# Reading a minibinder's interface with a Legionellales Notch-like protein

The starting design is a helical minibinder of 91 residues: SKELASRIFLSKIKYLLGKAEYYKEKKDDKKLTETAKEFLDTFAENVKSLTNKAPLEALEVFRKIQAFAFQRGLDTKWMIKKMDEGMAKVP

Its target is the neurogenic locus notch like protein from Legionellales, or possibly one domain of it: MIKKILLAVTTYLFAFSAFAASSSCPKAMPTDTLLFCNSFKVAARCYCTSSGLPAGLCQNVDEIYLRMIIIYKTLENACHSQKYTGEQDCLDNWRCYLYGGIDSQNRICSSNYTSCPKE

This is the structural model for those sequences.
């Protein structure tokens, strides 16, 4: 009885640890690709729920952005504190999603000069 | 008052929309770019109030203004920074 419980706990903790490390959420496609907007929405929602928030608070990506800025005060601080992507990729992804234009690597966002389409 | 400031902002936006439509039809690129600058300046004057009152709606209005201004070749990085600063102060 005790051995089975300890094995289950160990397996649960191992699986929980592996997901907490950063492998549980997909990465957004590059900002200049056709799949960027949809892939970023999926990634942002996944990061939101992985941080422990209820799924209902993670559906609207603009609300995720607002909450993130309220907590971290700048997008730079938010991107510095997360561990899902490189800091510059995080900044480029959010700027392209929110506003479109040209990212820090001179790539034209796939949404061109506008925000990504809202769902 | 906040109500008066909101009505002035809305009236200015309506004026600028009409101005933009007029110069777009006339294909007057210089005046259209000047109009885009006026949109940015008008939003910048009101960004703090708008983000405090209705942050998500302010974001959507700014997105439209920024897209127009960027399309005209204007630099909008200064205004994007002001938007982040306004959002950071939302209670």
């Amino acid at each position: 009885m005790i051995k089975k419980i300890l094995l289950a706990v160990t397996t649960y903790l191992f699986a929980f640890s592996a997901f907490a490390a950063s492998s549980s959420c997909p990465k957004a496609m590059p900002t200049d690709t056709l799949l960027f907007c949809n892939s970023f929405k999926v990634a942002a929602r996944c990061y939101c729920t992985s941080s422990g928030l209820p799924a209902g608070l993670c559906q609207n990506v603009d609300e995720i952005y607002l909450r993130m800025i309220i907590i971290y005060k700048t997008l730079e601080n938010a991107c510095h504190s997360q561990k899902y992507t490189g800091e510059q990729d995080c900044l480029d992804n959010w700027r392209c999603y929110l506003y479109g234009g040209i990212d820090s690597q001179n790539r034209i966002c796939s949404s061109n000069y506008t925000s990504c389409p809202k769902e | 008052s906040k109500e008066l400031a909101s009505r002035i902002f809305l009236s200015k936006i309506k004026y600028l929309l009409g101005k933009a439509e007029y110069y777009k039809e006339k294909k007057d690129d210089k005046k259209l770019t000047e109009t885009a600058k006026e949109f940015l300046d008008t939003f910048a004057e009101n960004v703090k109030s708008l983000t405090n009152k209705a942050p998500l709606e302010a974001l959507e209005v700014f997105r439209k203004i920024q897209a127009f201004a960027f399309q005209r070749g204007l630099d909008t990085k200064w205004m994007i920074k002001k938007m982040d600063e306004g959002m950071a102060k939302v209670p």

The binder sits on the target through helices 3 and 4. From helix 3, L56 and L59 lie against target D62, R63 forms a salt bridge with it, and F62 rests on target Y99. From helix 4, D84 bonds to target Y65 and R95, while M87 covers target L66 and I69.

All structures and effects here are computed, not measured, and come from a prediction model's assessment of the interface. Each trial mutates the reference, meaning the best design so far.

## 1. Positions 70, 88 and 90

F to M at position 70, A to Y at 88 and V to E at 90 leave predicted binding about the same. The pose shifts: M70 keeps target Y113 but trades G101 and I102 for T114, Y88 meets target T74, and E90 has no steady partner. New hydrogen bonds to the target backbone may offset the losses. The reference stays.

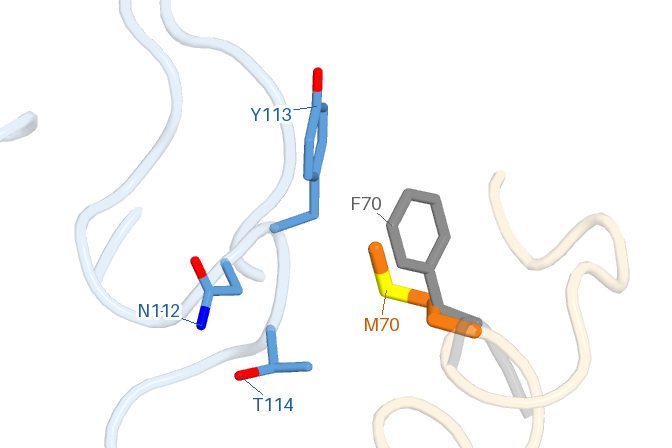
F to M at position 70 near target Y113 and T114, with the old binder laid onto the new pose (old side chain gray, new orange, target blue). Dashes in these pictures mark polar contacts in a single prediction; the description keeps to bonds found in a majority of the models.

## 2. Positions 62, 70 and 84

F to V at position 62, F to L at 70 and D to H at 84 are together expected to hurt. The variant cannot be placed reliably. Losing two rings that lay on target Y99 and Y113 could be responsible, as could losing the acid at 84.

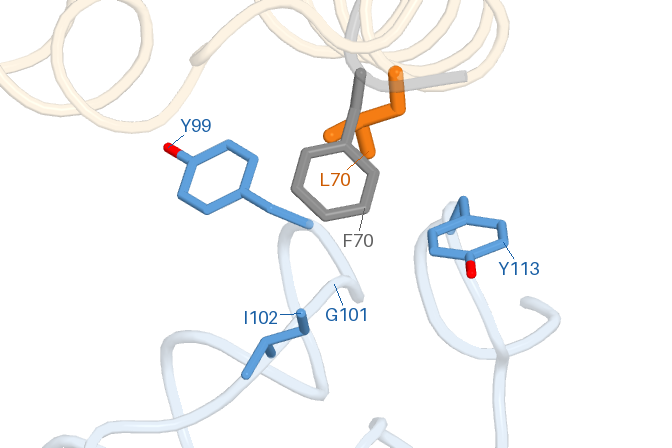
F to L at position 70, overlaid on the earlier pose near target G101, I102 and Y113.

## 3. Positions 59, 62 and 88

With L to H at position 59, F to R at 62 and A to H at 88, the design is predicted to bind more weakly. No convincing pose emerges. Binder L59 and F62 both touched target Y99, and polar replacements may suit that ring poorly.

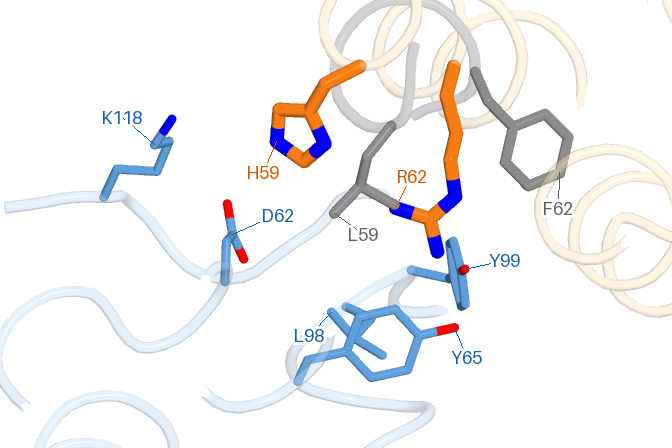
L to H at position 59 and F to R at 62, overlaid on the earlier pose near target D62 and Y99.

## 4. Position 84

D to E at position 84 is expected to help greatly. Aspartate bonded to target Y65 and R95, whereas glutamate, one carbon longer, lies against target I69. Binder L59 also gains contact with target Y65. Extra reach may improve the fit, though the contacts explain this only partly, since a salt bridge disappears and the acid approaches the target's acidic E76. This becomes the reference.

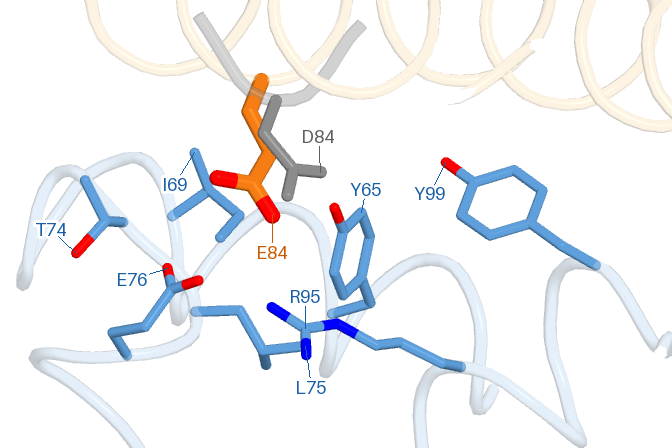
D to E at position 84 among target Y65, I69, E76 and R95.

## 5. Position 63

After R to Y at position 63, the design is predicted to bind far more weakly. Tyrosine still touches target L98 and Y99 and hydrogen-bonds to target D62, but arginine's salt bridge and its bonds to the target backbone are gone. A neutral hydrogen bond appears to be a poor substitute for positive charge here.

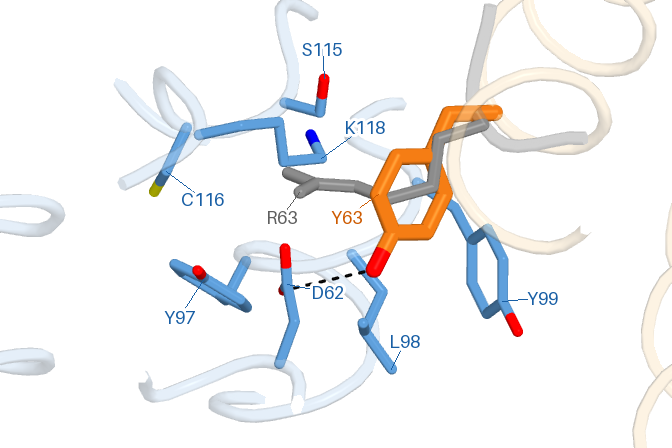
R to Y at position 63 beside target D62, L98 and Y99.

## 6. Positions 66, 80 and 86

Q to Y at position 66, I to L at 80 and G to A at 86 are expected to hurt badly. Binder Q66 and I80 both touched target Y99, while G86 had no steady partner. The fit around that tyrosine may be disturbed, but without a dependable pose the cause stays open.

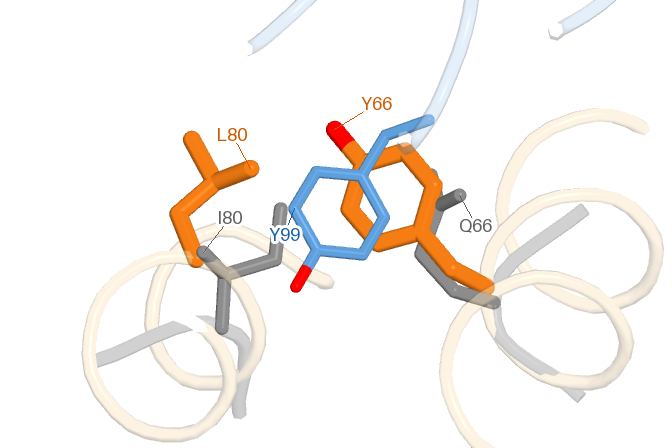
Q to Y at position 66 and I to L at 80, overlaid on the earlier pose beside target Y99.

## 7. Positions 63, 66 and 71

Combining R to K at position 63, Q to H at 66 and Q to K at 71 gives a design predicted to bind more tightly. K63 preserves the salt bridge to target D62, H66 stays on target Y99, and K71 adds a contact with target Y113. Binder E84 also gains a hydrogen bond to target Y65. No single mutation can be credited, and all three enter the reference.

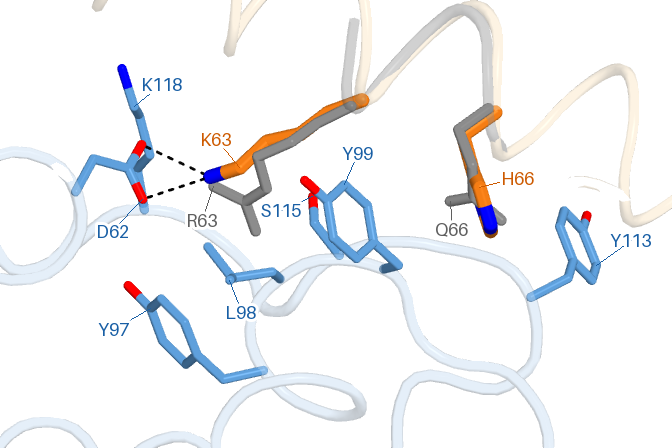
R to K at position 63 and Q to H at 66 near target D62, Y99 and S115.

## 8. Positions 59, 88 and 90

L to I at position 59, A to P at 88 and V to N at 90 are expected to hurt severely. I59 loses target D62, and N90 only grazes target I70. P88 loses alanine's backbone hydrogen bond to target K73 and may distort helix 4. Binder E84 leaves target I69 for a salt bridge with R95, which evidently does not compensate.

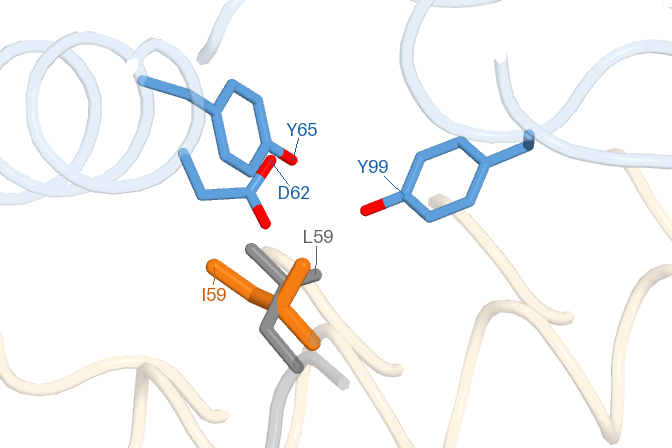
L to I at position 59 near target D62, Y65 and Y99.

## 9. Position 24

K to Y at position 24 is expected to help. Neither side chain steadily touches the target from this site in helix 1, so the contacts offer no explanation, though an effect on the binder's own fold is possible. Y24 joins the reference.

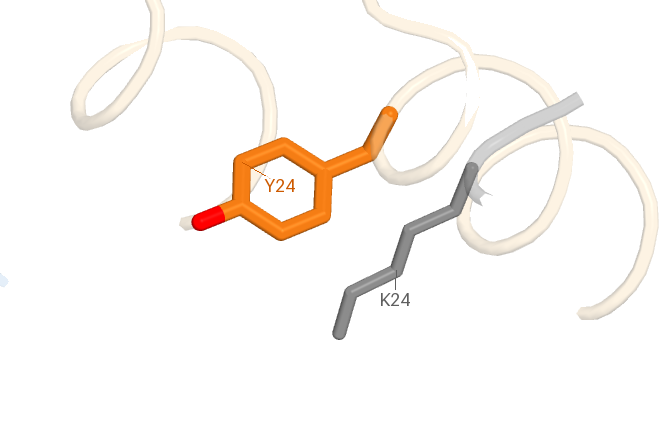
K to Y at position 24, with the old binder laid onto the new pose and no target residue near enough to draw.

## 10. Position 87

M to A at position 87 makes little difference to predicted binding. Methionine lay across target Y65, L66 and I69, whereas alanine only brushes that helix. New contacts from binder L59 and E84 may make up for it. The reference keeps M87.

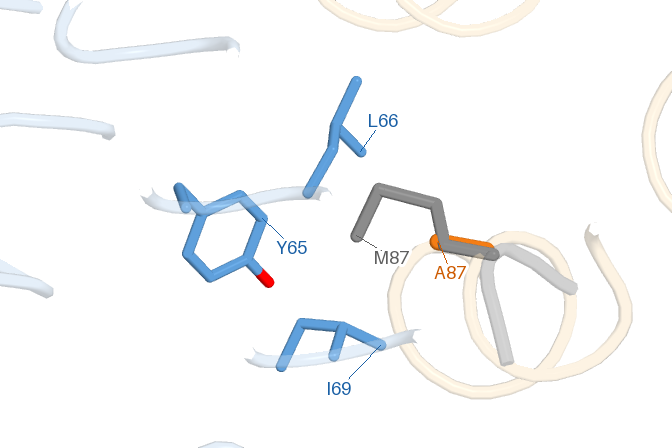
M to A at position 87 facing target Y65, L66 and I69.

## 11. Positions 59, 70 and 84

A variant with L to R at position 59, F to L at 70 and E to K at 84 is predicted to bind much more weakly. Positive charges might look attractive near target D62 and E76, yet no reliable pose results. The original packing and E84's hydrogen bonds may matter more than nearby charge.

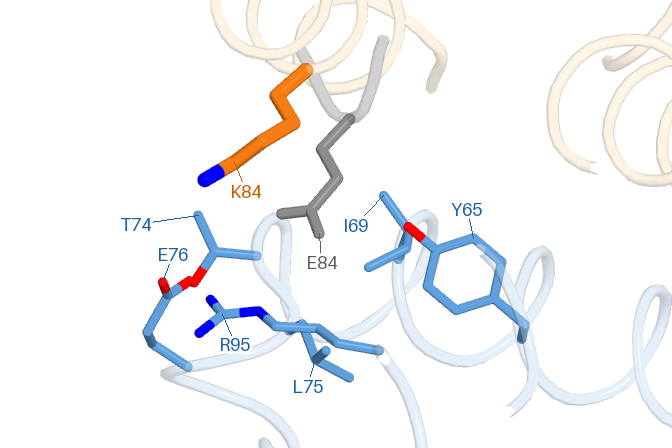
E to K at position 84, overlaid on the earlier pose near target Y65, L75 and E76.

## 12. Positions 59, 87 and 88

L to K at position 59, M to I at 87 and A to F at 88 are expected to hurt a great deal. The original residues lined the target from D62 to K73. Added charge, branching or bulk could each spoil that fit, but the variant's placement is too uncertain to tell.

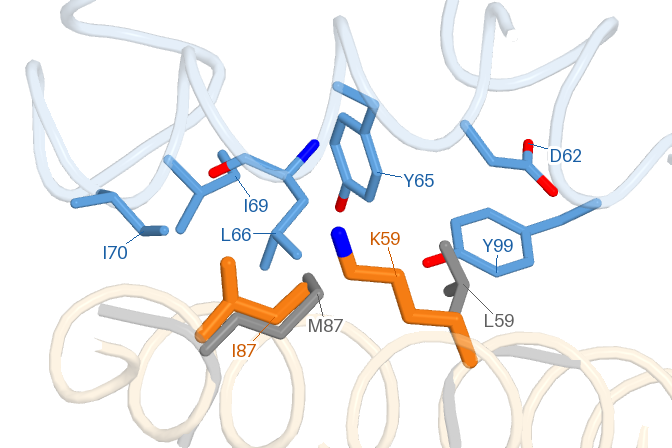
M to I at position 87 and L to K at 59, overlaid on the earlier pose near target D62, Y65 and I69.

## 13. Position 63

K to L at position 63 leaves the design predicted to bind far more weakly. Leucine cannot replace lysine's salt bridge to target D62, and the binder finds no clear pose. As with tyrosine, the missing positive charge is the likely cause.

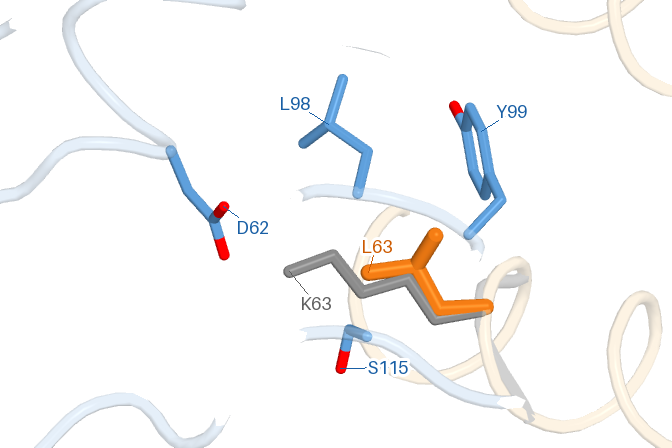
K to L at position 63, overlaid on the earlier pose near target D62, Y99 and S115.

## 14. Position 84

E to H at position 84 is expected to hurt sharply. Histidine keeps the hydrogen bond to target Y65 and the contact with I69, and it removes the like-charge pairing with E76. However, it loses the bond to the backbone of target L75. A long, flexible carboxylate may serve this site better than either a ring or the shorter aspartate.

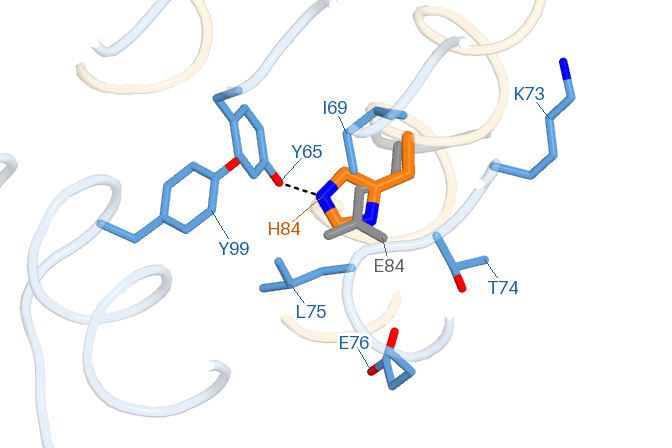
E to H at position 84 among target Y65, I69, L75 and E76.

## 15. Position 59

With L to Y at position 59, the design is predicted to bind much more weakly. Tyrosine keeps leucine's contacts with target D62 and Y65, adds L98 and Y99, and even hydrogen-bonds to Y99. Those gains do not explain the result. Perhaps the ring crowds the site, as binder K63 loses touch with target S115.

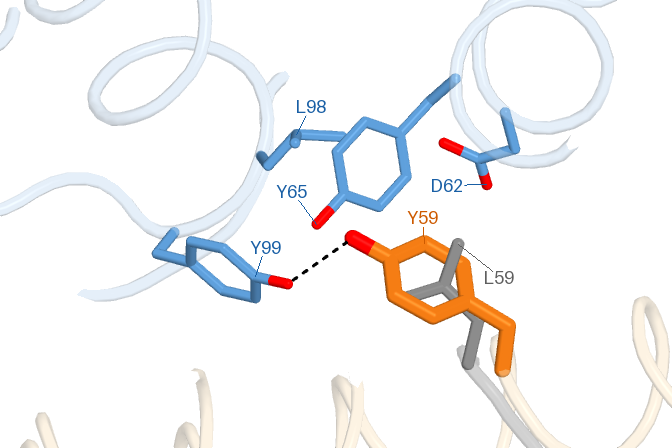
L to Y at position 59 among target D62, Y65, L98 and Y99.

## 16. Position 56

L to Q at position 56 is expected to hurt greatly. Leucine spanned target D62, E63 and L66, but glutamine keeps only L66. Binder L59 and M87 also lose target Y65, suggesting that a nonpolar side chain here helps seat both helices.

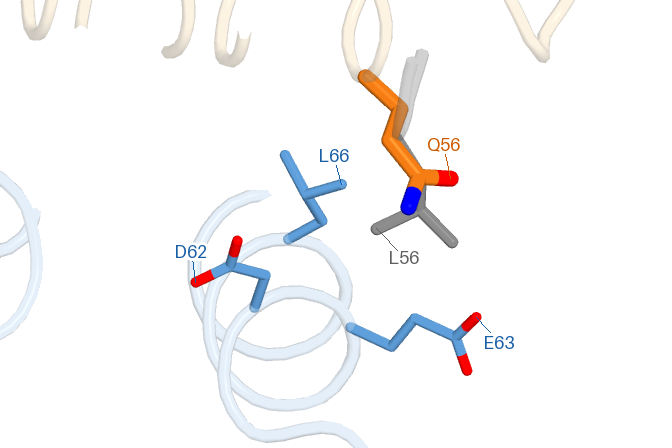
L to Q at position 56 against target D62, E63 and L66.

## What this target wants

The best design comes from trial 9 and is predicted to bind far more tightly than the start. It carries K to Y at position 24, R to K at 63, Q to H at 66, Q to K at 71 and D to E at 84.

Its sequence is: SKELASRIFLSKIKYLLGKAEYYYEKKDDKKLTETAKEFLDTFAENVKSLTNKAPLEALEVFKKIHAFAFKRGLDTKWMIKKMEEGMAKVP

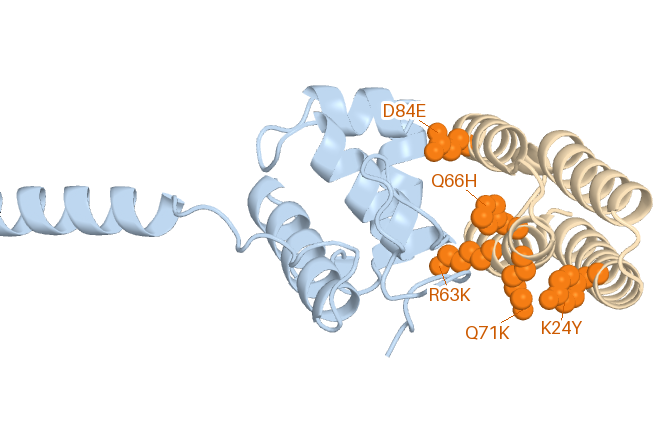
The final complex, with the target pale blue, the binder pale orange and side chains that differ from the start as orange spheres.

The predictions favor a positive side chain at binder position 63, paired with target D62, and glutamate at 84, reaching target Y65, I69 and the L75 backbone. They also favor leucines at binder positions 56 and 59, against the target helix that carries D62 and Y65.

Binder F62, H66 and I80 surround target Y99, while F70 and K71 meet target Y113, but these positions change only in groups, so their individual needs are less certain. Binder position 87 tolerates alanine, and tyrosine at 24 is favored without any steady target contact.

The predictions argue against a neutral residue at binder position 63, glutamine at 56, tyrosine at 59, and histidine or the shorter aspartate at 84, even where the swap adds contacts or seems to improve the pairing of charges.